# Editing an antibody against cytidine deaminase

Our target was a cytidine deaminase from Pseudomonadota, an enzyme that converts cytidine to uridine. The site spanned a helix, a short loop and the strand after it.

Target sequence: MPNSAPQTSERSLSEHDLVAAVKEAQKQAYAPYSNFPVGAVIRTASGQIFSGCNVENASYPEGTCAEAGAIANMVMHGGRDIAEIYVIGNGDGLVSPCGGCRQRIREFSNPNTTIHICGPEGVRKVITISELLPYSFGPEHLIPKQAG

Starting antibody Fv: VH: EVQLQQSGPELVQPGASVKISCKTSGYNLDTLYTHWVKQSHGKSLEWIGGIWFSDGAKSYKQSFKDKATLTVDKSSSTAYMELNSLTSEDSAVYYCATNELDYWGQGTLVTVSA VL: DILLTQSPAILSVSPGERVSFSCRASQSVLNRLHWFQQRINGSPRLLIEYATKSLSGIPSRFSGSGSGTDFTLTINSVESEDIADYYCQQDVELPYTFGSGTKLEIK

Predicted starting complex, target first:
């Protein structure tokens, strides 16, 4: 699949383009043990797009979630701020990020960062990171504020 | 330019079925999602559901799950909605629209006669 | 399902007047509230997306404001071509829903 390398400063992709991208990311998942493929797609505040998928492991605790993969891709390319993240899994319910993945998203988020919970048919629900993880621990608790 | 062309008006009897078409031109089918919307005379718009051209994945509002069937034909760039077991309450104008509800068809009037 | 309540049902104004349309959601829709115009015998037309963003080609007299549960569409100087029904719509969660509509009339 094509690299989601940085694009120009124009906002050329709509929400439906990102839903299509997250459906494609899901297809790449390595999920032979659960048969539950998950895809994730980040749009940064600057408009860059980064994909990830879950990668299972025979030693189950060593698996990685789709969100972690998307974040690794983002960071590898210099991205540090998530504006939106799209997550897709199978089934009829809301497959939201697990608790660990909420914390991973929080690290690079502002309170209004949105999580787009998707199914094959599209976005089922949009919710903010602050709603999913209220009173969360974040970088500001470890990094001193600059004088201001 | 994006254009959506719907099939013409239908006059049908109660209990019958009708199949409405919506042909889209000027849009990349790999990313096209087609919405269907009902508008009864003098009433607001009601979202019925939608369908992806790319893989046929679809969603319905629960109240339409047993009333409407959505399909697509990529080769003709046409989406379809079939309404079954028609009653007078199904008399309405039905619209198709693209992804962000930014382009709409002209509407198809369905009249279910007594 | 998220209920969108529009008020008033009918607005009667003179040309050149400022008019505001209210849309209230039964729960937060964040900024995912969109405004549509529908002229008589016409299809709906998207005017404002994401509460405040006008689409290309929409006259500057149209503006949107609000977030969460309370939203407003404003026409700062009504013209005769603005005679239409106006609807709000949310896409924060399925099923997508529309408001009851407000009819704009010219006195």
């Amino acid at each position: 699949m094509p690299n989601s390398a940085p694009q120009t400063s124009e906002r050329s992709l709509s929400e439906h383009d990102l839903v299509a991208a997250v459906k494609e990311a899901q297809k790449q998942a390595y999920a032979p043990y659960s048969n539950f493929p998950v895809g994730a797609v980040i749009r940064t505040a600057s408009g860059q797009i980064f994909s990830g998928c879950n990668v299972e492991n025979a030693s189950y605790p060593e698996g990685t979630c789709a969100e972690a993969g998307a974040i690794a891709n983002m960071v590898m390319h210099g991205g540090r701020d998530i504006a939106e993240i799209y997550v897709i899994g199978n089934g009829d319910g809301l497959v939201s990020p697990c608790g660990g993945c909420r914390q991973r998203i929080r690290e690079f988020s502002n309170p209004n960062t949105t999580i787009h919970i998707c199914g094959p048919e599209g976005v089922r629900k949009v919710i903010t990171i602050s709603e999913l993880l209220p009173y969360s621990f974040g970088p500001e608790h470890l990094i001193p504020k600059q004088a201001g | 330019e994006v254009q959506l062309q719907q099939s013409g008006p239908e006059l049908v009897q109660p209990g019958a079925s009708v199949k409405i078409s919506c042909k889209t031109s000027g849009y990349n089918l790999d990313t096209l999602y087609t919405h269907w919307v009902k508008q009864s005379h003098g009433k607001s718009l009601e979202w019925i559901g939608g369908i992806w051209f790319s893989d046929g994945a679809k969603s319905y509002k629960q109240s339409f799950k047993d009333k409407a069937t959505l399909t697509v034909d990529k080769s003709s760039s046409t989406a379809y909605m079939e309404l079954n077991s028609l009653t007078s309450e199904d008399s309405a104008v039905y619209y198709c629209a693209t992804n962000e509800l930014d382009y709409w068809g002209q509407g198809t009037l369905v009249t279910v006669s007594a | 399902d998220i209920l969108l309540t529009q008020s008033p049902a009918i607005l009667s104004v003179s040309p050149g007047e400022r008019v505001s349309f209210s849309c209230r959601a039964s729960q937060s829709v964040l900024n995912r509230l969109h405004w549509f115009q529908q002229r008589i015998n016409g299809s709906p037309r998207l005017l404002i997306e994401y509460a405040t963003k006008s689409l290309s080609g929409i006259p500057s007299r149209f503006s949107g404001s609000g977030s969460g549960t309370d939203f407003t569409l404003t026409i700062n100087s009504v013209e005769s071509e603005d005679i239409a029904d106006y609807y709000c719509q949310q896409d924060v969660e399925l099923p997508y829903t529309f408001g009851s509509g407000t009819k704009l009339e010219i006195k």

Numbering is sequential along each chain, and antibody residues are marked heavy or light. Every structure and outcome here was computed, with a prediction rather than an assay deciding each comparison.

At the start, the heavy chain covered the target's helix at His16, Val19 and Lys23, and its loop at Pro120 and Glu121. The light chain followed the target's strand from Val123 to Thr128. Each step edited the current lead, initially this starting design.

## 1. Heavy Y27T and A57D

After heavy Y27T and A57D, the predicted affinity was higher, and this became the current lead. In CDR-H2, heavy Ala57 had rested against target Pro120. Aspartate kept that contact and added a salt bridge to target Lys23, already paired with heavy Asp55. That second carboxylate is a plausible explanation, though not an isolated one. Heavy position 27, in CDR-H1, made no lasting contact in either form.

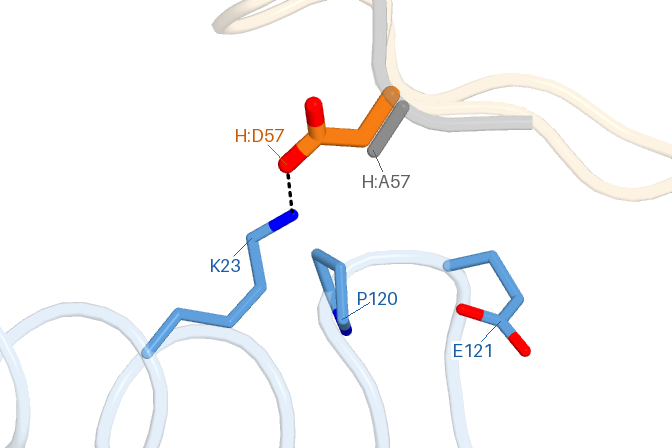
Heavy A57D beside target Lys23, Pro120 and Glu121, with the old side chain gray, the new one orange and the target's residues blue. Each close-up shows one of several predicted models, with close polar atoms joined by dashes; the text follows the consensus of the predictions, so the two can differ.

## 2. Heavy W52D and D55N, light Y50K

With heavy W52D and D55N and light Y50K, the modelled complex bound far less tightly than the current lead. Heavy Trp52 had lain against target His16, Val19 and Glu121 and hydrogen-bonded to the loop's backbone. Aspartate offered only a salt bridge to target Lys23, while heavy Asn55 gave one up. Light position 50, in CDR-L2, remained peripheral. A charge pair was probably poor compensation for a broad aromatic surface.

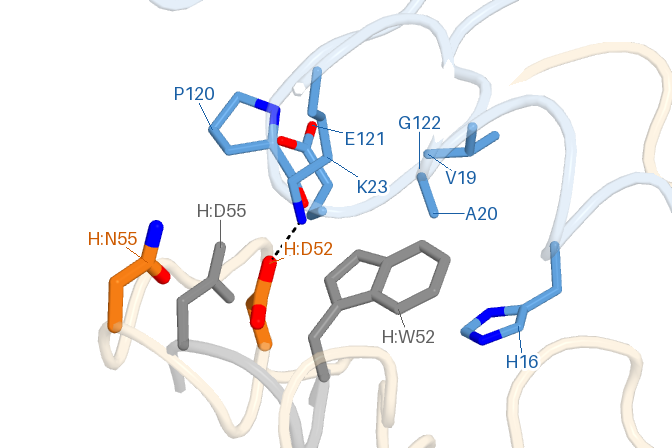
Heavy W52D and D55N among target His16, Val19, Lys23, Pro120 and Glu121.

## 3. Heavy K58H and N99S, light D91M

The variant with heavy K58H and N99S and light D91M underperformed the current lead in predicted binding. In CDR-H3, the shorter heavy Ser99 still touched target His16 but lost asparagine's hydrogen bond to it. Light Met91 removed a negative charge near target Glu15, yet any relief was evidently insufficient. Heavy position 58 only grazed target Glu121, before and after.

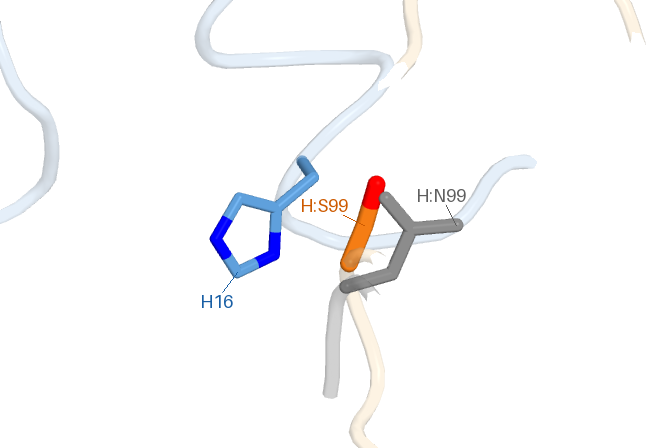
Heavy N99S next to target His16.

## 4. Heavy K58L, light L30M and Y96E

Heavy K58L with light L30M and Y96E gave a worse predicted binder. In CDR-L1, light Leu30 had touched target Val126 and Thr128; methionine kept only the valine. In CDR-L3, light Glu96 lost tyrosine's hydrogen bond to the backbone of target Val123 and brought another acid toward a site that already had several. Heavy position 58 stayed marginal, while heavy Trp52 and Asn99 each lost a hydrogen bond.

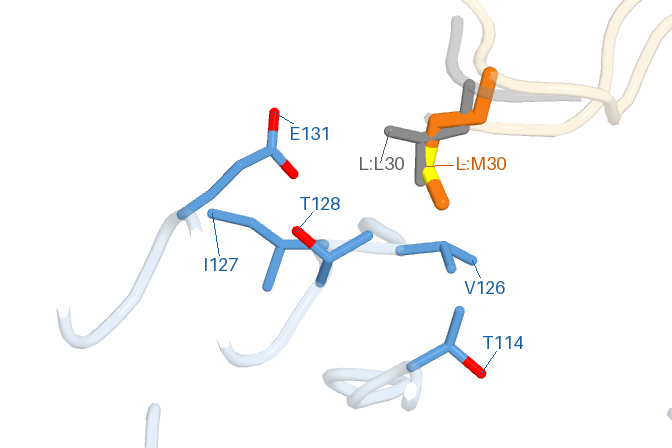
Light L30M near target Val126 and Thr128.

## 5. Heavy D57E, S59K and N99H

After heavy D57E, S59K and N99H, the computed affinity was lower. Heavy Glu57 retained the charge but lost the salt bridge to target Lys23, suggesting that length mattered. Heavy Lys59 touched target Glu121, as serine had, without forming a salt bridge. Heavy His99 leaned on target Glu15 and His16 but lacked asparagine's hydrogen bond.

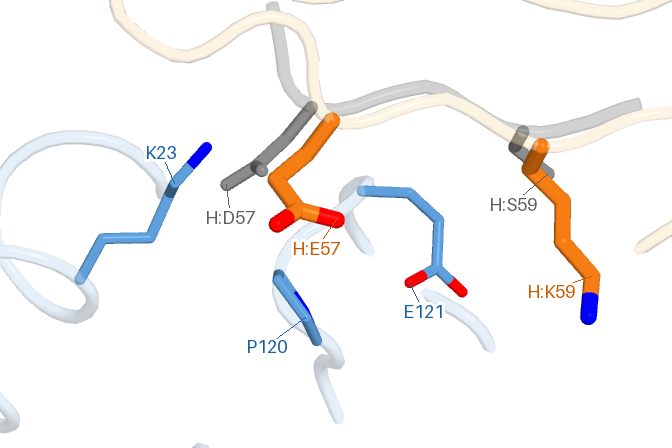
Heavy D57E and S59K with target Lys23, Pro120 and Glu121.

## 6. Heavy T27Y and T31D

With heavy T27Y and T31D, the complex was predicted to bind less tightly than the current lead. The restored heavy Tyr27 again had no stable contact. In CDR-H1, heavy Thr31 had sat against target Ala20, whereas aspartate lost that contact and lay near target Asp17. Repulsion seems likely, although the reversion may also have contributed.

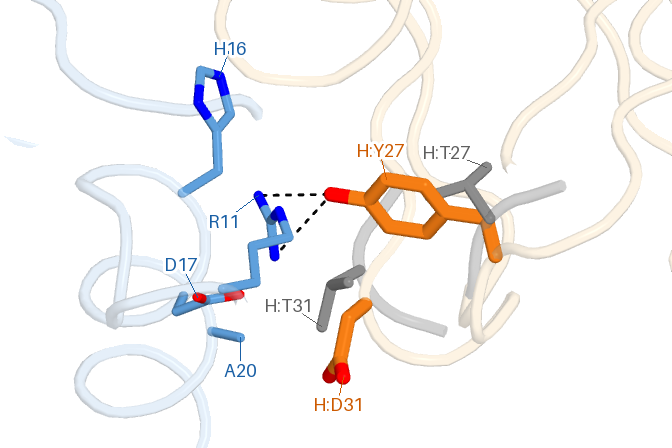
Heavy T31D and T27Y, shown with target His16, Asp17 and Ala20.

## 7. Heavy Y33F, light L94S and Y96R

The variant with heavy Y33F and light L94S and Y96R outperformed the current lead in modelled binding and replaced it. Heavy position 33, in CDR-H1, still just brushed target Glu121. Light Ser94 stopped touching target Val123 but kept the backbone hydrogen bond to target Arg124. Light Arg96 lost tyrosine's hydrogen bond and found no steady partner.

These contacts do not explain the gain. Since the earlier variant with light Glu96 fared worse, this acidic neighbourhood may prefer a positive charge, but neither edit was tested alone.

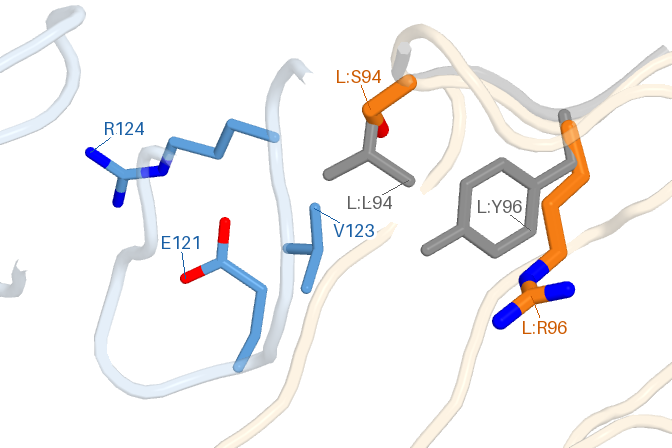
Light L94S and Y96R near target Glu121, Val123 and Arg124.

## 8. Light Y50M, D91F and E93Y

Light Y50M, D91F and E93Y produced a far worse predicted binder. In CDR-L3, light Tyr93 lay against target Lys125 but could not replace glutamate's salt bridge. Light Phe91 put a bulky ring against target Glu15, and heavy Glu100 lost hydrogen bonds to target Glu15 and His16. Light Met50 made no lasting contact. Trading polar interactions for nonpolar bulk probably suited this charged surface poorly.

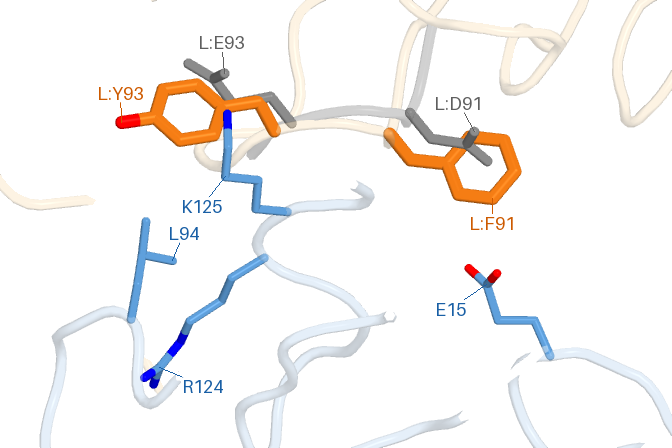
Light E93Y and D91F with target Glu15, Arg124 and Lys125.

## 9. Heavy D30K, light V29L

After heavy D30K and light V29L, the predicted affinity was about the same, and the current lead stayed. Neither position, in CDR-H1 and CDR-L1 respectively, engaged the target steadily before or after. That may be why even a charge reversal passed unnoticed.

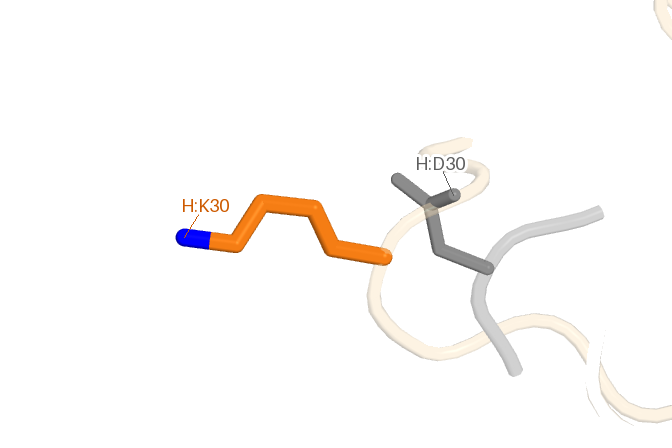
Heavy D30K, with no target residue close enough to be drawn.

## 10. Heavy F33I, T34V and S59G

With heavy F33I, T34V and S59G, the modelled complex bound more tightly, and this became the current lead. Heavy Ile33 skimmed target His16 as well as Glu121, heavy position 34 stayed out of contact, and heavy Gly59 had less contact with target Glu121 than serine had. Heavy Thr31 settled against target Ala20. Smaller side chains may have let the loops seat better, but the contacts offer no clear cause.

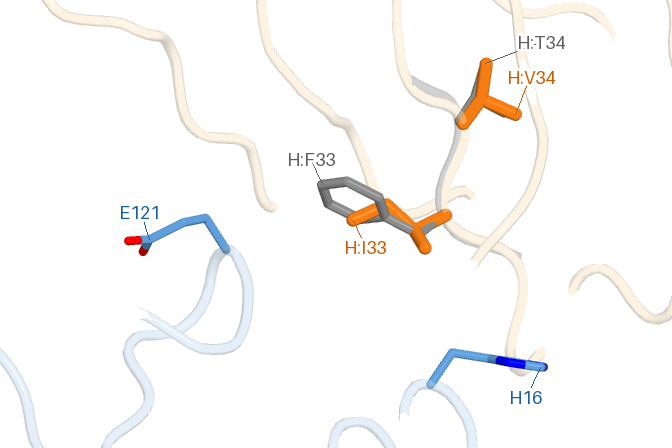
Heavy F33I and T34V, shown with target His16 and Glu121.

## 11. Heavy E100A, light L30V

The variant with heavy E100A and light L30V roughly paralleled the current lead in predicted binding and was not kept. In CDR-H3, heavy Ala100 lost glutamate's hydrogen bonds to target His16, but also removed a negative charge near target Glu15. Light Val30 no longer reached target Val126 or Thr128. Heavy Ile33 gained packing while heavy Trp52 lost some, so gains and losses may have cancelled.

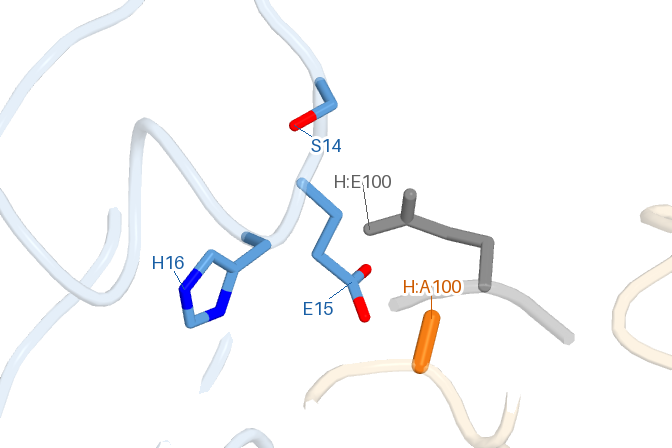
Heavy E100A beside target Ser14, Glu15 and His16.

## 12. Heavy I33Q, light V92D and E93D

Heavy I33Q with light V92D and E93D made a worse predicted binder. Heavy Gln33 gained a hydrogen bond to the backbone of target Glu121. Light Asp92 kept its hold on target Val126 and joined light Asp93 in salt bridges to target Lys125. However, heavy Thr31 left target Ala20, and heavy Glu100 lost a hydrogen bond to target His16. The new polar contacts may not have repaid the cost of shedding water.

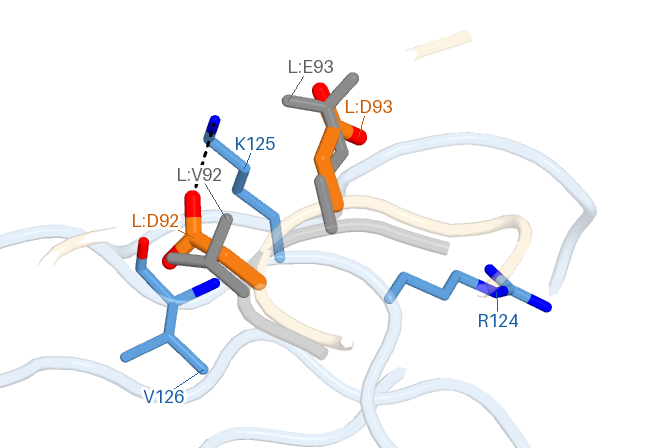
Light V92D and E93D along target Arg124, Lys125 and Val126.

## 13. Heavy W52F, K58T and G59S

After heavy W52F, K58T and G59S, the computed affinity was essentially unchanged, so the current lead stood. Heavy Phe52 lacked tryptophan's hydrogen bonds but packed against target Ala20, Lys23 and Pro120. Heavy Ile33 took over contacts with target His16, Val19 and Glu121, perhaps compensating for the smaller ring. Heavy Ser59 hydrogen-bonded to target Arg124, and heavy position 58 remained peripheral.

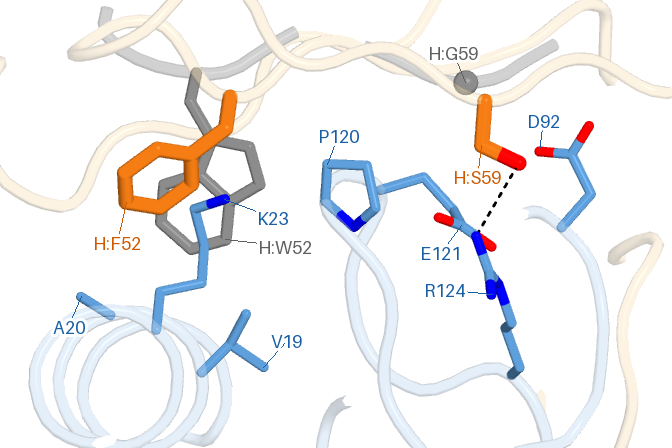
Heavy W52F and G59S among target Val19, Ala20, Lys23, Pro120, Glu121 and Arg124.

## 14. Heavy G59N, light E93D

With heavy G59N and light E93D, the complex was expected to bind less tightly than the current lead. Heavy Asn59 pressed against target Glu121, which glycine had only grazed, and light Asp93 kept the salt bridge to target Lys125. No contact was lost, so the cause is uncertain. Crowding or a shorter reach could each have contributed.

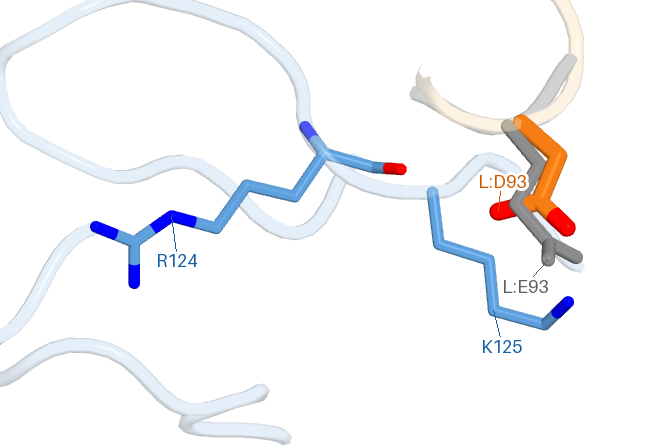
Light E93D near target Arg124 and Lys125.

## What this target wants from a binder

The best design came from step 10, with predicted binding far better than the start. It carried heavy Y27T, Y33I, T34V, A57D and S59G, plus light L94S and Y96R.

Final sequence: VH: EVQLQQSGPELVQPGASVKISCKTSGTNLDTLIVHWVKQSHGKSLEWIGGIWFSDGDKGYKQSFKDKATLTVDKSSSTAYMELNSLTSEDSAVYYCATNELDYWGQGTLVTVSA VL: DILLTQSPAILSVSPGERVSFSCRASQSVLNRLHWFQQRINGSPRLLIEYATKSLSGIPSRFSGSGSGTDFTLTINSVESEDIADYYCQQDVESPRTFGSGTKLEIK

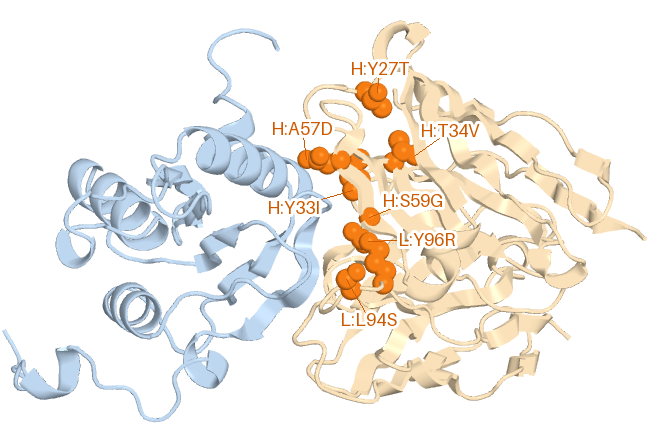
The whole final complex, with the target pale blue, the antibody pale orange and side chains that differ from the start as orange spheres.

Because edits always came in groups, these preferences are inferences. On the heavy chain, the predictions favored an aromatic at position 52, between the target's helix and loop, and aspartates at 55 and 57 for target Lys23. They also favored heavy Thr31 against target Ala20, heavy Asn99 hydrogen-bonding to target His16, a nonpolar residue at heavy 33, and glycine or serine at heavy 59.

On the light chain, they favored backbone pairing from positions 92 and 94 to target Val126 and Arg124, with light Glu93 reaching target Lys125. Light Arg32, never edited, paired with target Glu15.

The predictions argued against acids at heavy 31, heavy 52 or light 96, larger residues at heavy 59, and nonpolar bulk at light 91 or 93. Extra hydrogen bonds and salt bridges did not by themselves ensure a better predicted binder.